# Substitutions in a nanobody designed against a nuclease

The target is a nuclease, possibly a single domain of it.

Target sequence: MRESKIERDFCKYATKSGCIAYKFSSPARRGVPDRLIVCPNGVSFFIEFKNETGNLSVMQLREIQKLRDRGQRVYVCDHKGQAETILDLELTGAV

Starting nanobody, numbered sequentially along the chain: QVQLVESGGGLAQAGGSLRLSCAASGRTFSNYSMAWFRQPPGKEREFVAAGSRLDGSTYYADSVKGRFTISRDNAKNTVYLQMNSLKPEDTAVYYCAADLYRAGKEPVYYNYWGQGTQVTVSS

The two are predicted to dock like this:
Amino acid sequence: MRESKIERDFCKYATKSGCIAYKFSSPARRGVPDRLIVCPNGVSFFIEFKNETGNLSVMQLREIQKLRDRGQRVYVCDHKGQAETILDLELTGAV
Amino acid sequence: QVQLVESGGGLAQAGGSLRLSCAASGRTFSNYSMAWFRQPPGKEREFVAAGSRLDGSTYYADSVKGRFTISRDNAKNTVYLQMNSLKPEDTAVYYCAADLYRAGKEPVYYNYWGQGTQVTVSS
Repeated sequence: MRESKIERDFCKYATKSGCIAYKFSSPARRGVPDRLIVCPNGVSFFIEFKNETGNLSVMQLREIQKLRDRGQRVYVCDHKGQAETILDLELTGAV
Repeated sequence: QVQLVESGGGLAQAGGSLRLSCAASGRTFSNYSMAWFRQPPGKEREFVAAGSRLDGSTYYADSVKGRFTISRDNAKNTVYLQMNSLKPEDTAVYYCAADLYRAGKEPVYYNYWGQGTQVTVSS
């Protein structure tokens, strides 16, 4: 399954669940995660989508670590059910 | 939030055994896949073992298969690494890691990490 389809399906699921799935970009920084997910109850997190055989670039790995160093949750997702399960757990406060 | 604290490290002789513990704080421990990584002196952090939250499946690096066993006790919010038949090359700082879903072999998958516990295996 290609990254764009997984991402697209997840964004529909997130919207149905009451969240906003912002496409995330920074003109001055390369390698930021694909999406910032903003949910009710003050919950937010980042998701990077990749296919099962793909590798993250050195820039992506560095940016993910910088976000995590600042207390942000960044999930690397490579299939449809994974991202949906993560969202469900985030929404229940199980994280 | 999950907070992870490793214990049980120390000095062992080749052929000996140690049991590492990783105590996780939080009511949601059962929702997390857990892993052990290690960092030998002067080297990058490398995968040791992982346990999936979904089905309890376990995975091991080739270098430790048959010698190390990962297990978890959800009632105690603790994951263990039983290390048998220790070798000098097992000397490293051992880290416990957790992620909400992924029981993967790469550090990038894990959001939460302990501070590490030193294991030293002498010949």

All structures and binding effects described here are predicted by computation, and none is measured in a laboratory.

## CDR3 and the surface around target Tyr75 and Asp78

In the Y32F, Y101F, R102N mutant, the predicted bond with the target is weaker than in the starting design. Binder Phe101 keeps the packing against target Gln82, Thr85 and Ile86 but, lacking a hydroxyl, loses the hydrogen bond to His79. Neutral Asn102 gives up the salt bridge to target Asp78, while position 32 stays peripheral. Binder Gln1 also loses its backbone hydrogen bond with target Val95. These polar losses may add up, and the starting design stays.

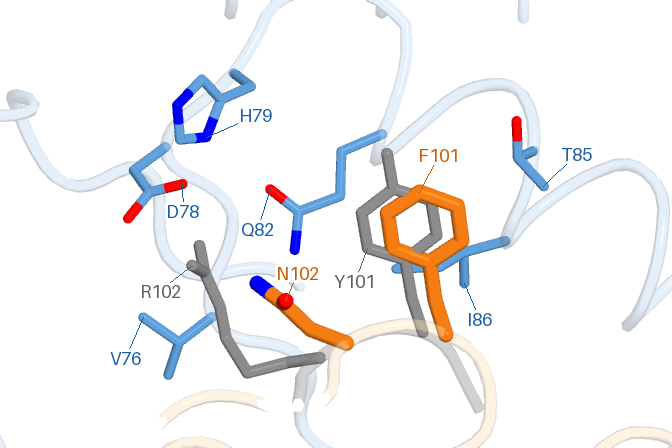
Y101F and R102N near target Asp78, His79 and Gln82, with old side chains in gray, new ones in orange and target residues in blue. Only one of the repeated predictions is pictured each time, with dashes for its possible hydrogen bonds; the text follows the consensus of the predictions, so the two can differ.

In the predictions, L54F with D99E appears to boost binding. Binder Asp99 only grazes target Tyr75, whereas Glu99, one methylene longer, rests against it. CDR2 position 54 makes no stable contact with either side chain. Binder Arg102 gains packing with target Gln82, although Tyr101 leaves Ile86 and the Gln1 backbone bond is lost. Neither substitution is isolated, and both are carried forward.

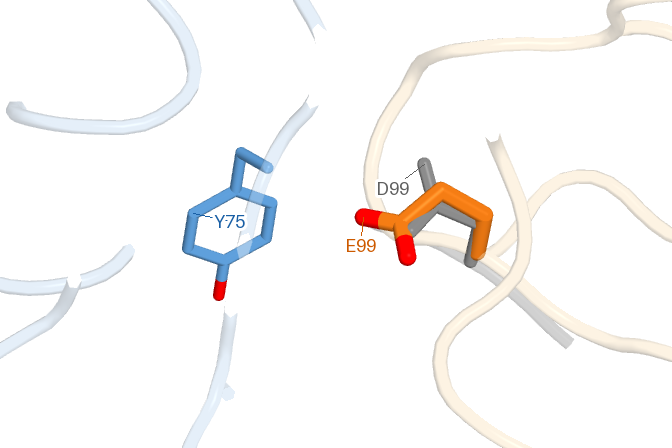
D99E beside target Tyr75.

Against the target, the Y32F, R102L, V108F mutant is predicted to perform far worse than the best design so far. The nanobody docks differently. Binder Val108 normally sits against target Leu56, Leu61, Ile64 and Val76, but Phe108 lies at Arg73, Tyr75 and Val95. Leu102 trades the Asp78 salt bridge for target Leu61, Ile64 and Arg68, and Phe32 remains marginal. The ring at 108 may be too bulky for the original site.

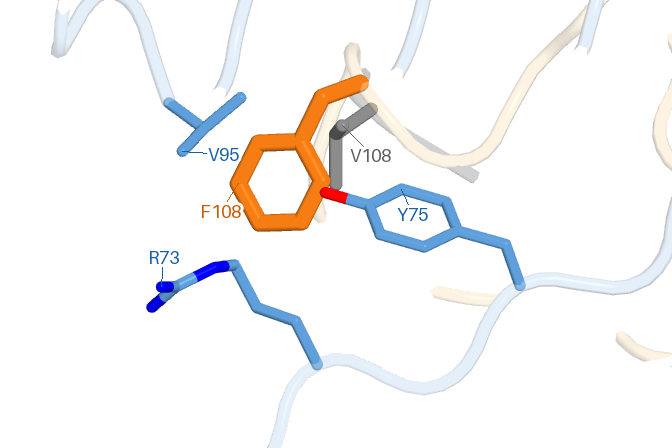
V108F with target Arg73, Tyr75 and Val95, the earlier binder overlaid on the new pose.

Carrying E99Y, L100I and N111D, the binder forms a predicted interaction far weaker than that of the best design so far. No reliable pose emerges, so only the original contacts can be read. Binder Glu99 leans on target Tyr75, and Leu100 fills a hydrophobic patch of Tyr75, Ile86, Leu89 and Val95, which β-branched isoleucine may fit poorly. Asn111 hydrogen-bonds to target Arg68 and the Val74 backbone, and aspartate lacks its side-chain donor.

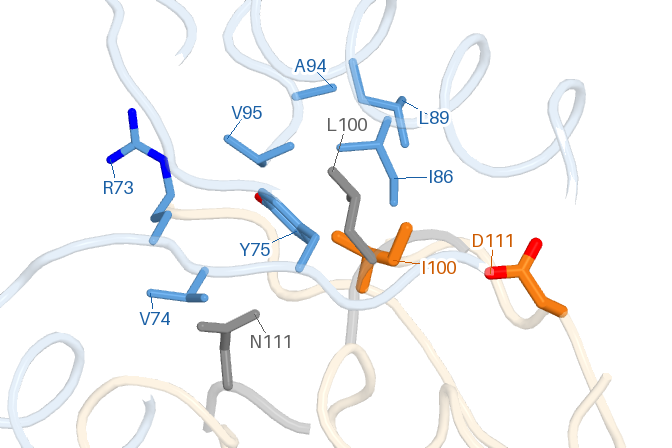
L100I and N111D near target Val74, Tyr75, Ile86 and Leu89.

## CDR1 and the flanks of CDR3

In the N31V, E106T mutant, the computed bond is far weaker than in the best design so far, and the docking is uncertain. Binder Asn31 in CDR1 hydrogen-bonds to the backbone of target Ala94, which a valine side chain cannot do. Glu106 only skirts target Lys50 and Asn55, though removing its charge near the lysine could also matter.

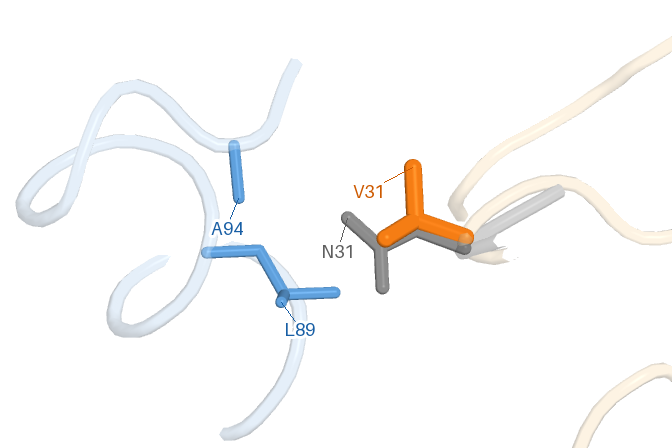
N31V near target Leu89 and Ala94, with the mutant overlaid on the earlier pose.

By computation, L100F, R102T and Y110E together appear to compromise binding severely, leaving no dependable pose. Phenylalanine may crowd the patch that binder Leu100 occupies, and Thr102 cannot form a salt bridge with target Asp78. Binder Tyr110 bonds to target Arg68 through its backbone, so that contact does not explain a side-chain preference.

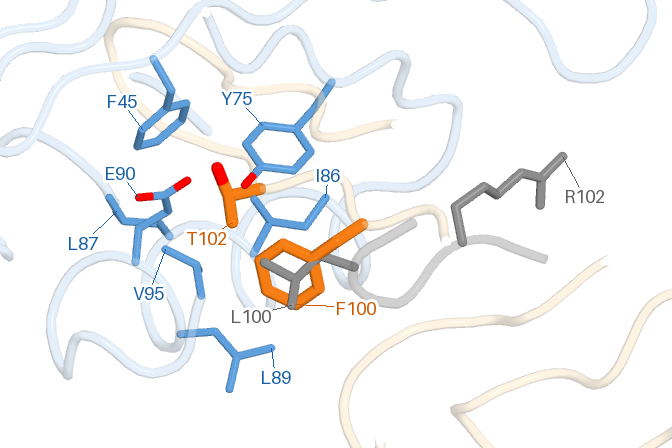
L100F and R102T near target Tyr75, Ile86 and Leu89, with the mutant overlaid on the earlier pose.

Against the target, the N31A, Y101V, Y112P mutant is expected to perform far worse than the best design so far. Its placement is unresolved. Alanine removes the amide of binder Asn31, which bonds to target Ala94, and valine shortens the side chain that meets Thr85. Binder Tyr112 hardly reaches target Arg73, but proline could distort the base of CDR3.

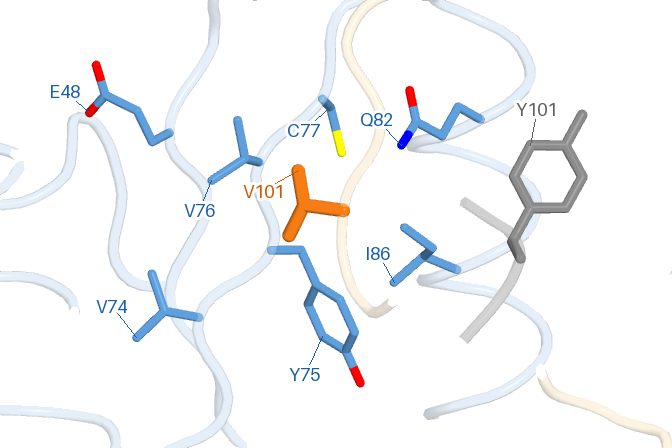
Y101V near target Val76, Gln82 and Ile86, with the mutant overlaid on the earlier pose.

## The surface around target Lys50, Leu61 and Gln82

Carrying R102S, V108I and Y109D, the binder forms a modelled interaction stronger than that of the best design so far. Binder Ser102 gives up the salt bridge to target Asp78 but hydrogen-bonds to Gln82. Ile108 keeps target Leu56, Leu61, Ile64 and the backbone bond to Arg68, losing Val76. Asp109 exchanges the tyrosine's hydrogen bonds to target Lys50 and Asp78, and its Val76 packing, for a salt bridge with Lys50. The Asp78 salt bridge is evidently dispensable here, and all three substitutions are carried forward.

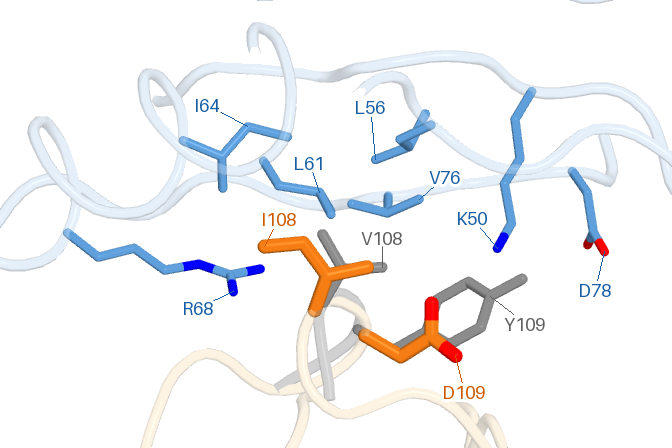
V108I and Y109D among target Lys50, Leu56, Leu61, Ile64 and Val76.

In the Y101F, Y112P mutant, the predicted bond is far weaker than in the best design so far, with no trustworthy pose. Binder Tyr101 now lies against target Gln82 and Thr85, and phenylalanine could plausibly do the same. Proline at the peripheral position 112 may strain the loop, but the contacts leave the cause open.

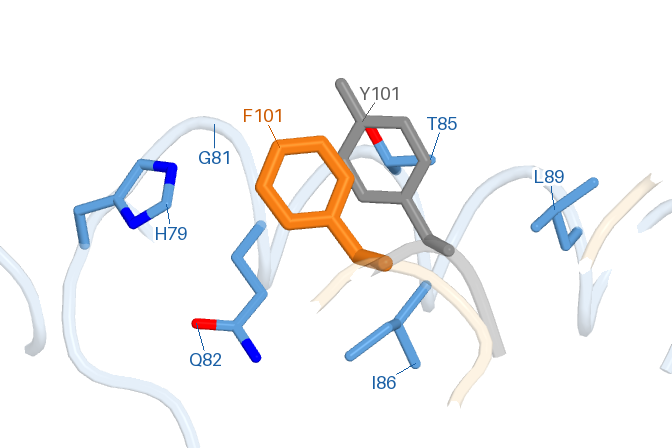
Y101F near target His79, Gln82 and Thr85.

## The strand and helix around target Tyr75 and Ile86

In the predictions, L100F with Y112F appears to compromise binding heavily, and the docking is unsettled. Binder position 112 loses just a hydroxyl at the interface's edge. Position 100 gains a rigid ring amid target Tyr75, Ile86, Leu89 and Val95. Crowding there is plausible but not isolated.

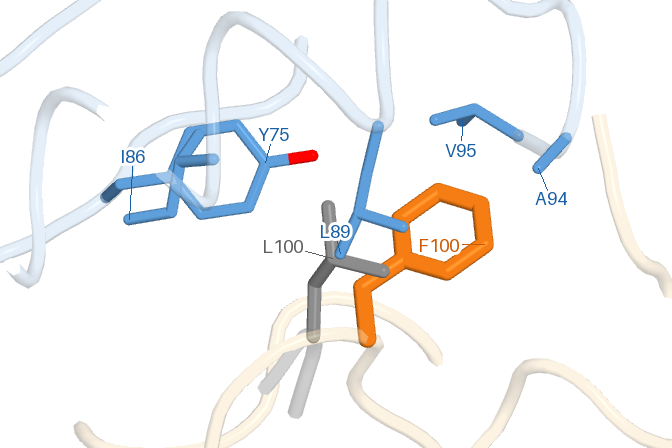
L100F among target Tyr75, Ile86, Leu89 and Val95.

Against the target, the N111F, Y112F mutant is computed to perform far worse than the best design so far. No convincing pose is found. Binder Phe111 has no amide to reproduce the hydrogen bonds of Asn111 with target Arg68 and the Val74 backbone, while Phe112 alters a residue that only brushes Arg73.

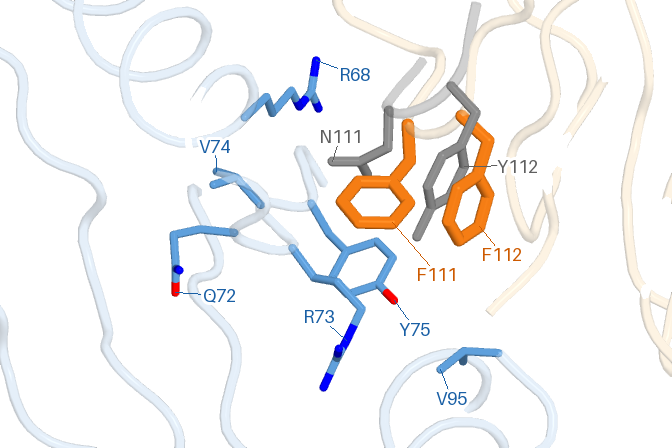
N111F and Y112F near target Arg68, Arg73 and Val74.

Carrying E99D and N111M, the binder forms a predicted interaction far weaker than that of the best design so far. Binder Met111 lies along target Arg68, Arg73, Val74 and Tyr75 but makes none of the asparagine's hydrogen bonds. The shorter Asp99 retreats from Tyr75. Nonpolar packing may be a poor exchange for bonding to the target's strand, though the two substitutions cannot be separated.

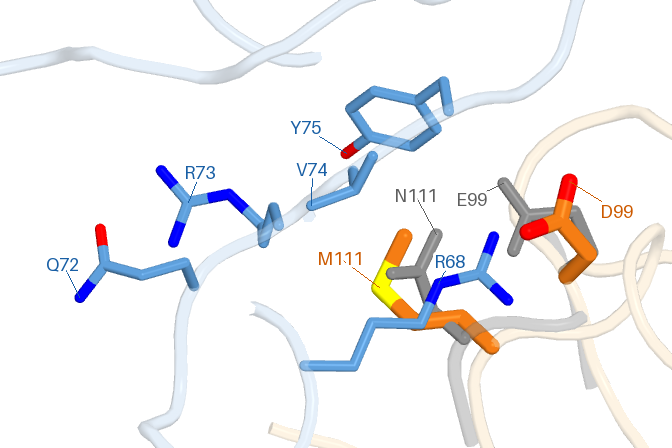
N111M and E99D near target Arg68, Val74 and Tyr75.

In the N31R, Y101F, S102D mutant, the expected bond is far weaker than in the best design so far, and the pose is unreliable. Arginine may be too long where binder Asn31 meets target Leu89 and the Ala94 backbone. Position 101 loses its hydroxyl, and Asp102 replaces the serine bonded to target Gln82 with a charge that nearby Asp78 could repel.

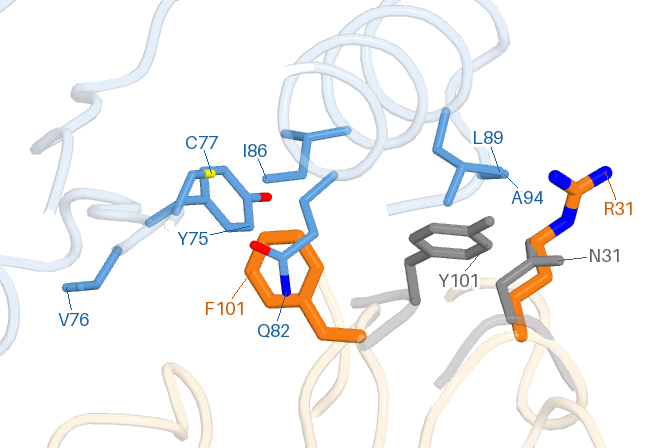
Y101F and N31R near target Gln82, Ile86, Leu89 and Ala94.

By computation, Y32V, I108L and N111Q appear to reduce binding sharply, with no well-defined pose. Binder Tyr32 only grazes target Val95. Leucine moves the branch point at 108, where isoleucine fits target Leu56, Leu61 and Ile64, and Gln111 places its amide one methylene farther out. Both of these sites may depend on exact shape.

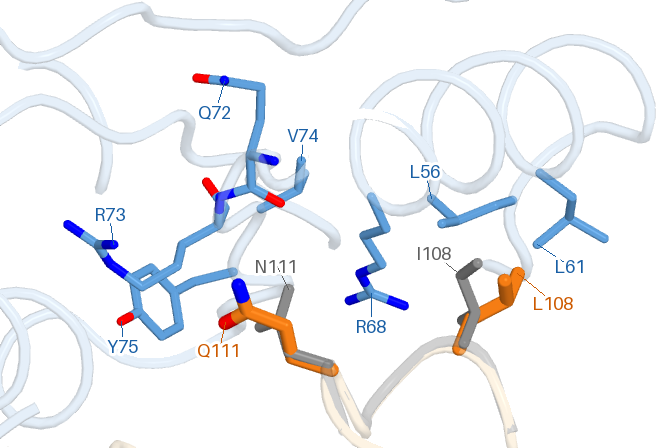
I108L and N111Q near target Leu61, Arg68 and Val74, with the mutant overlaid on the earlier pose.

Against the target, the R27S, L100K, Y101M mutant is predicted to perform far worse than the best design so far. Its docking is uncertain. Lysine brings a charge to the hydrophobic site of binder Leu100, probably at a cost, and Met101 removes the ring that rests on target Gln82 and Thr85. Binder Arg27 has only slight contact with target Gly93.

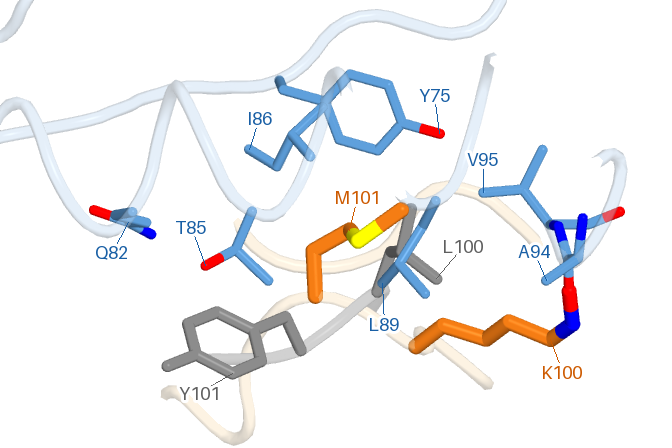
Y101M and L100K near target Tyr75, Gln82, Ile86 and Leu89.

## The CDR3 segment facing target Lys50 and Val76

Carrying E99G, I108V and D109Y, the binder forms a computed interaction stronger than that of the best design so far. The restored binder Val108 and Tyr109 both regain target Val76, and Tyr109 swaps the Lys50 salt bridge for hydrogen bonds to Lys50 and Asp78. Gly99 has no stable contact, but binder Phe54 now meets target Gln82. Ser102 loses its packing there, and Asn111 lets go of Arg68. Fuller coverage of Val76 or a more flexible loop may outweigh these losses, and all three substitutions are carried forward.

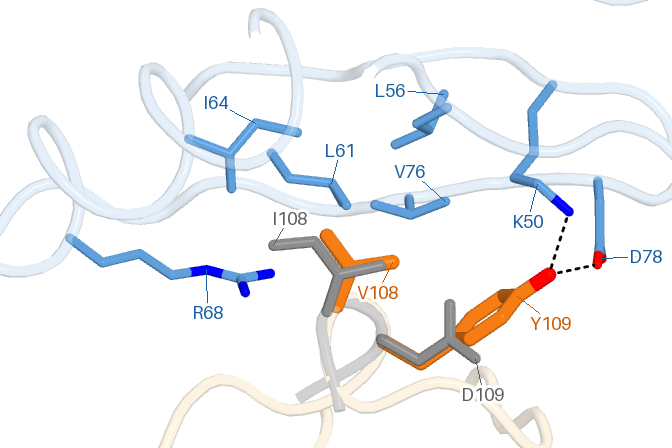
I108V and D109Y among target Lys50, Leu61, Ile64, Val76 and Asp78.

In the E106Q, Y109L, Y110W mutant, the predicted bond is far weaker than in the best design so far. Binder Glu106 forms a salt bridge with target Lys50 in that design, whereas Gln106 hydrogen-bonds to Asn55. Leu109 keeps target Val76 but cannot bond to Lys50 or Asp78. Trp110 retains the backbone bond to Arg68, and Ser102 loses its bond to Gln82. Leaving Lys50 without these polar partners may contribute to the drop.

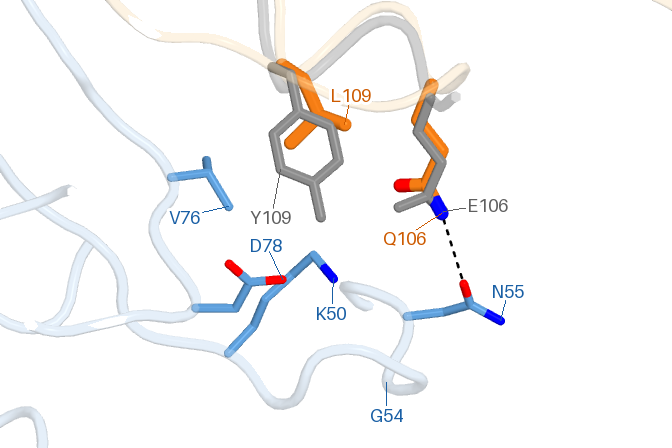
Y109L and E106Q near target Lys50, Asn55, Val76 and Asp78.

## The interface as a whole

The best design overall is the E99G, I108V, D109Y mutant, which differs from the start by L54F, D99G and R102S. It is predicted to bind far better than the starting design, with a confidently modelled interface.

Final sequence: QVQLVESGGGLAQAGGSLRLSCAASGRTFSNYSMAWFRQPPGKEREFVAAGSRFDGSTYYADSVKGRFTISRDNAKNTVYLQMNSLKPEDTAVYYCAAGLYSAGKEPVYYNYWGQGTQVTVSS

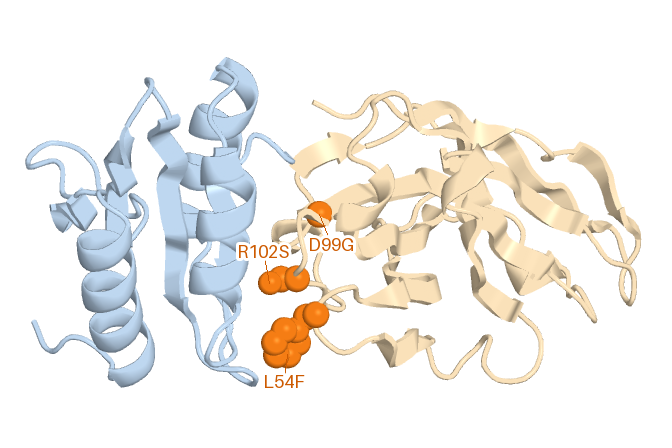
The final complex, with the target in pale blue, the binder in pale orange and side chains that differ from the start as orange spheres.

Every mutant combines substitutions, so preferences at single positions are inferences. The predictions favor two aliphatic anchors on the binder: leucine at 100 against target Tyr75, Ile86, Leu89 and Val95, and valine or isoleucine at 108 against Leu56, Leu61 and Ile64. They favor asparagine at 31 and 111, bonding to the target backbone at Ala94 and Val74. Target Lys50 suits polar or acidic partners, here binder Glu106 and Tyr109, with aspartate also workable at 109. Around target Gln82, the favored binder residues are Phe54, Tyr101 and a small hydroxyl side chain at 102, while position 99 needs no side chain.

The predictions argue against aromatic rings at either anchor, charge or β-branching at 100, nonpolar residues at 31, 109 or 111, and proline at 112. Even conservative changes at binder Tyr101 and Asn111 occur only in mutants with weaker predicted binding, so both are best preserved.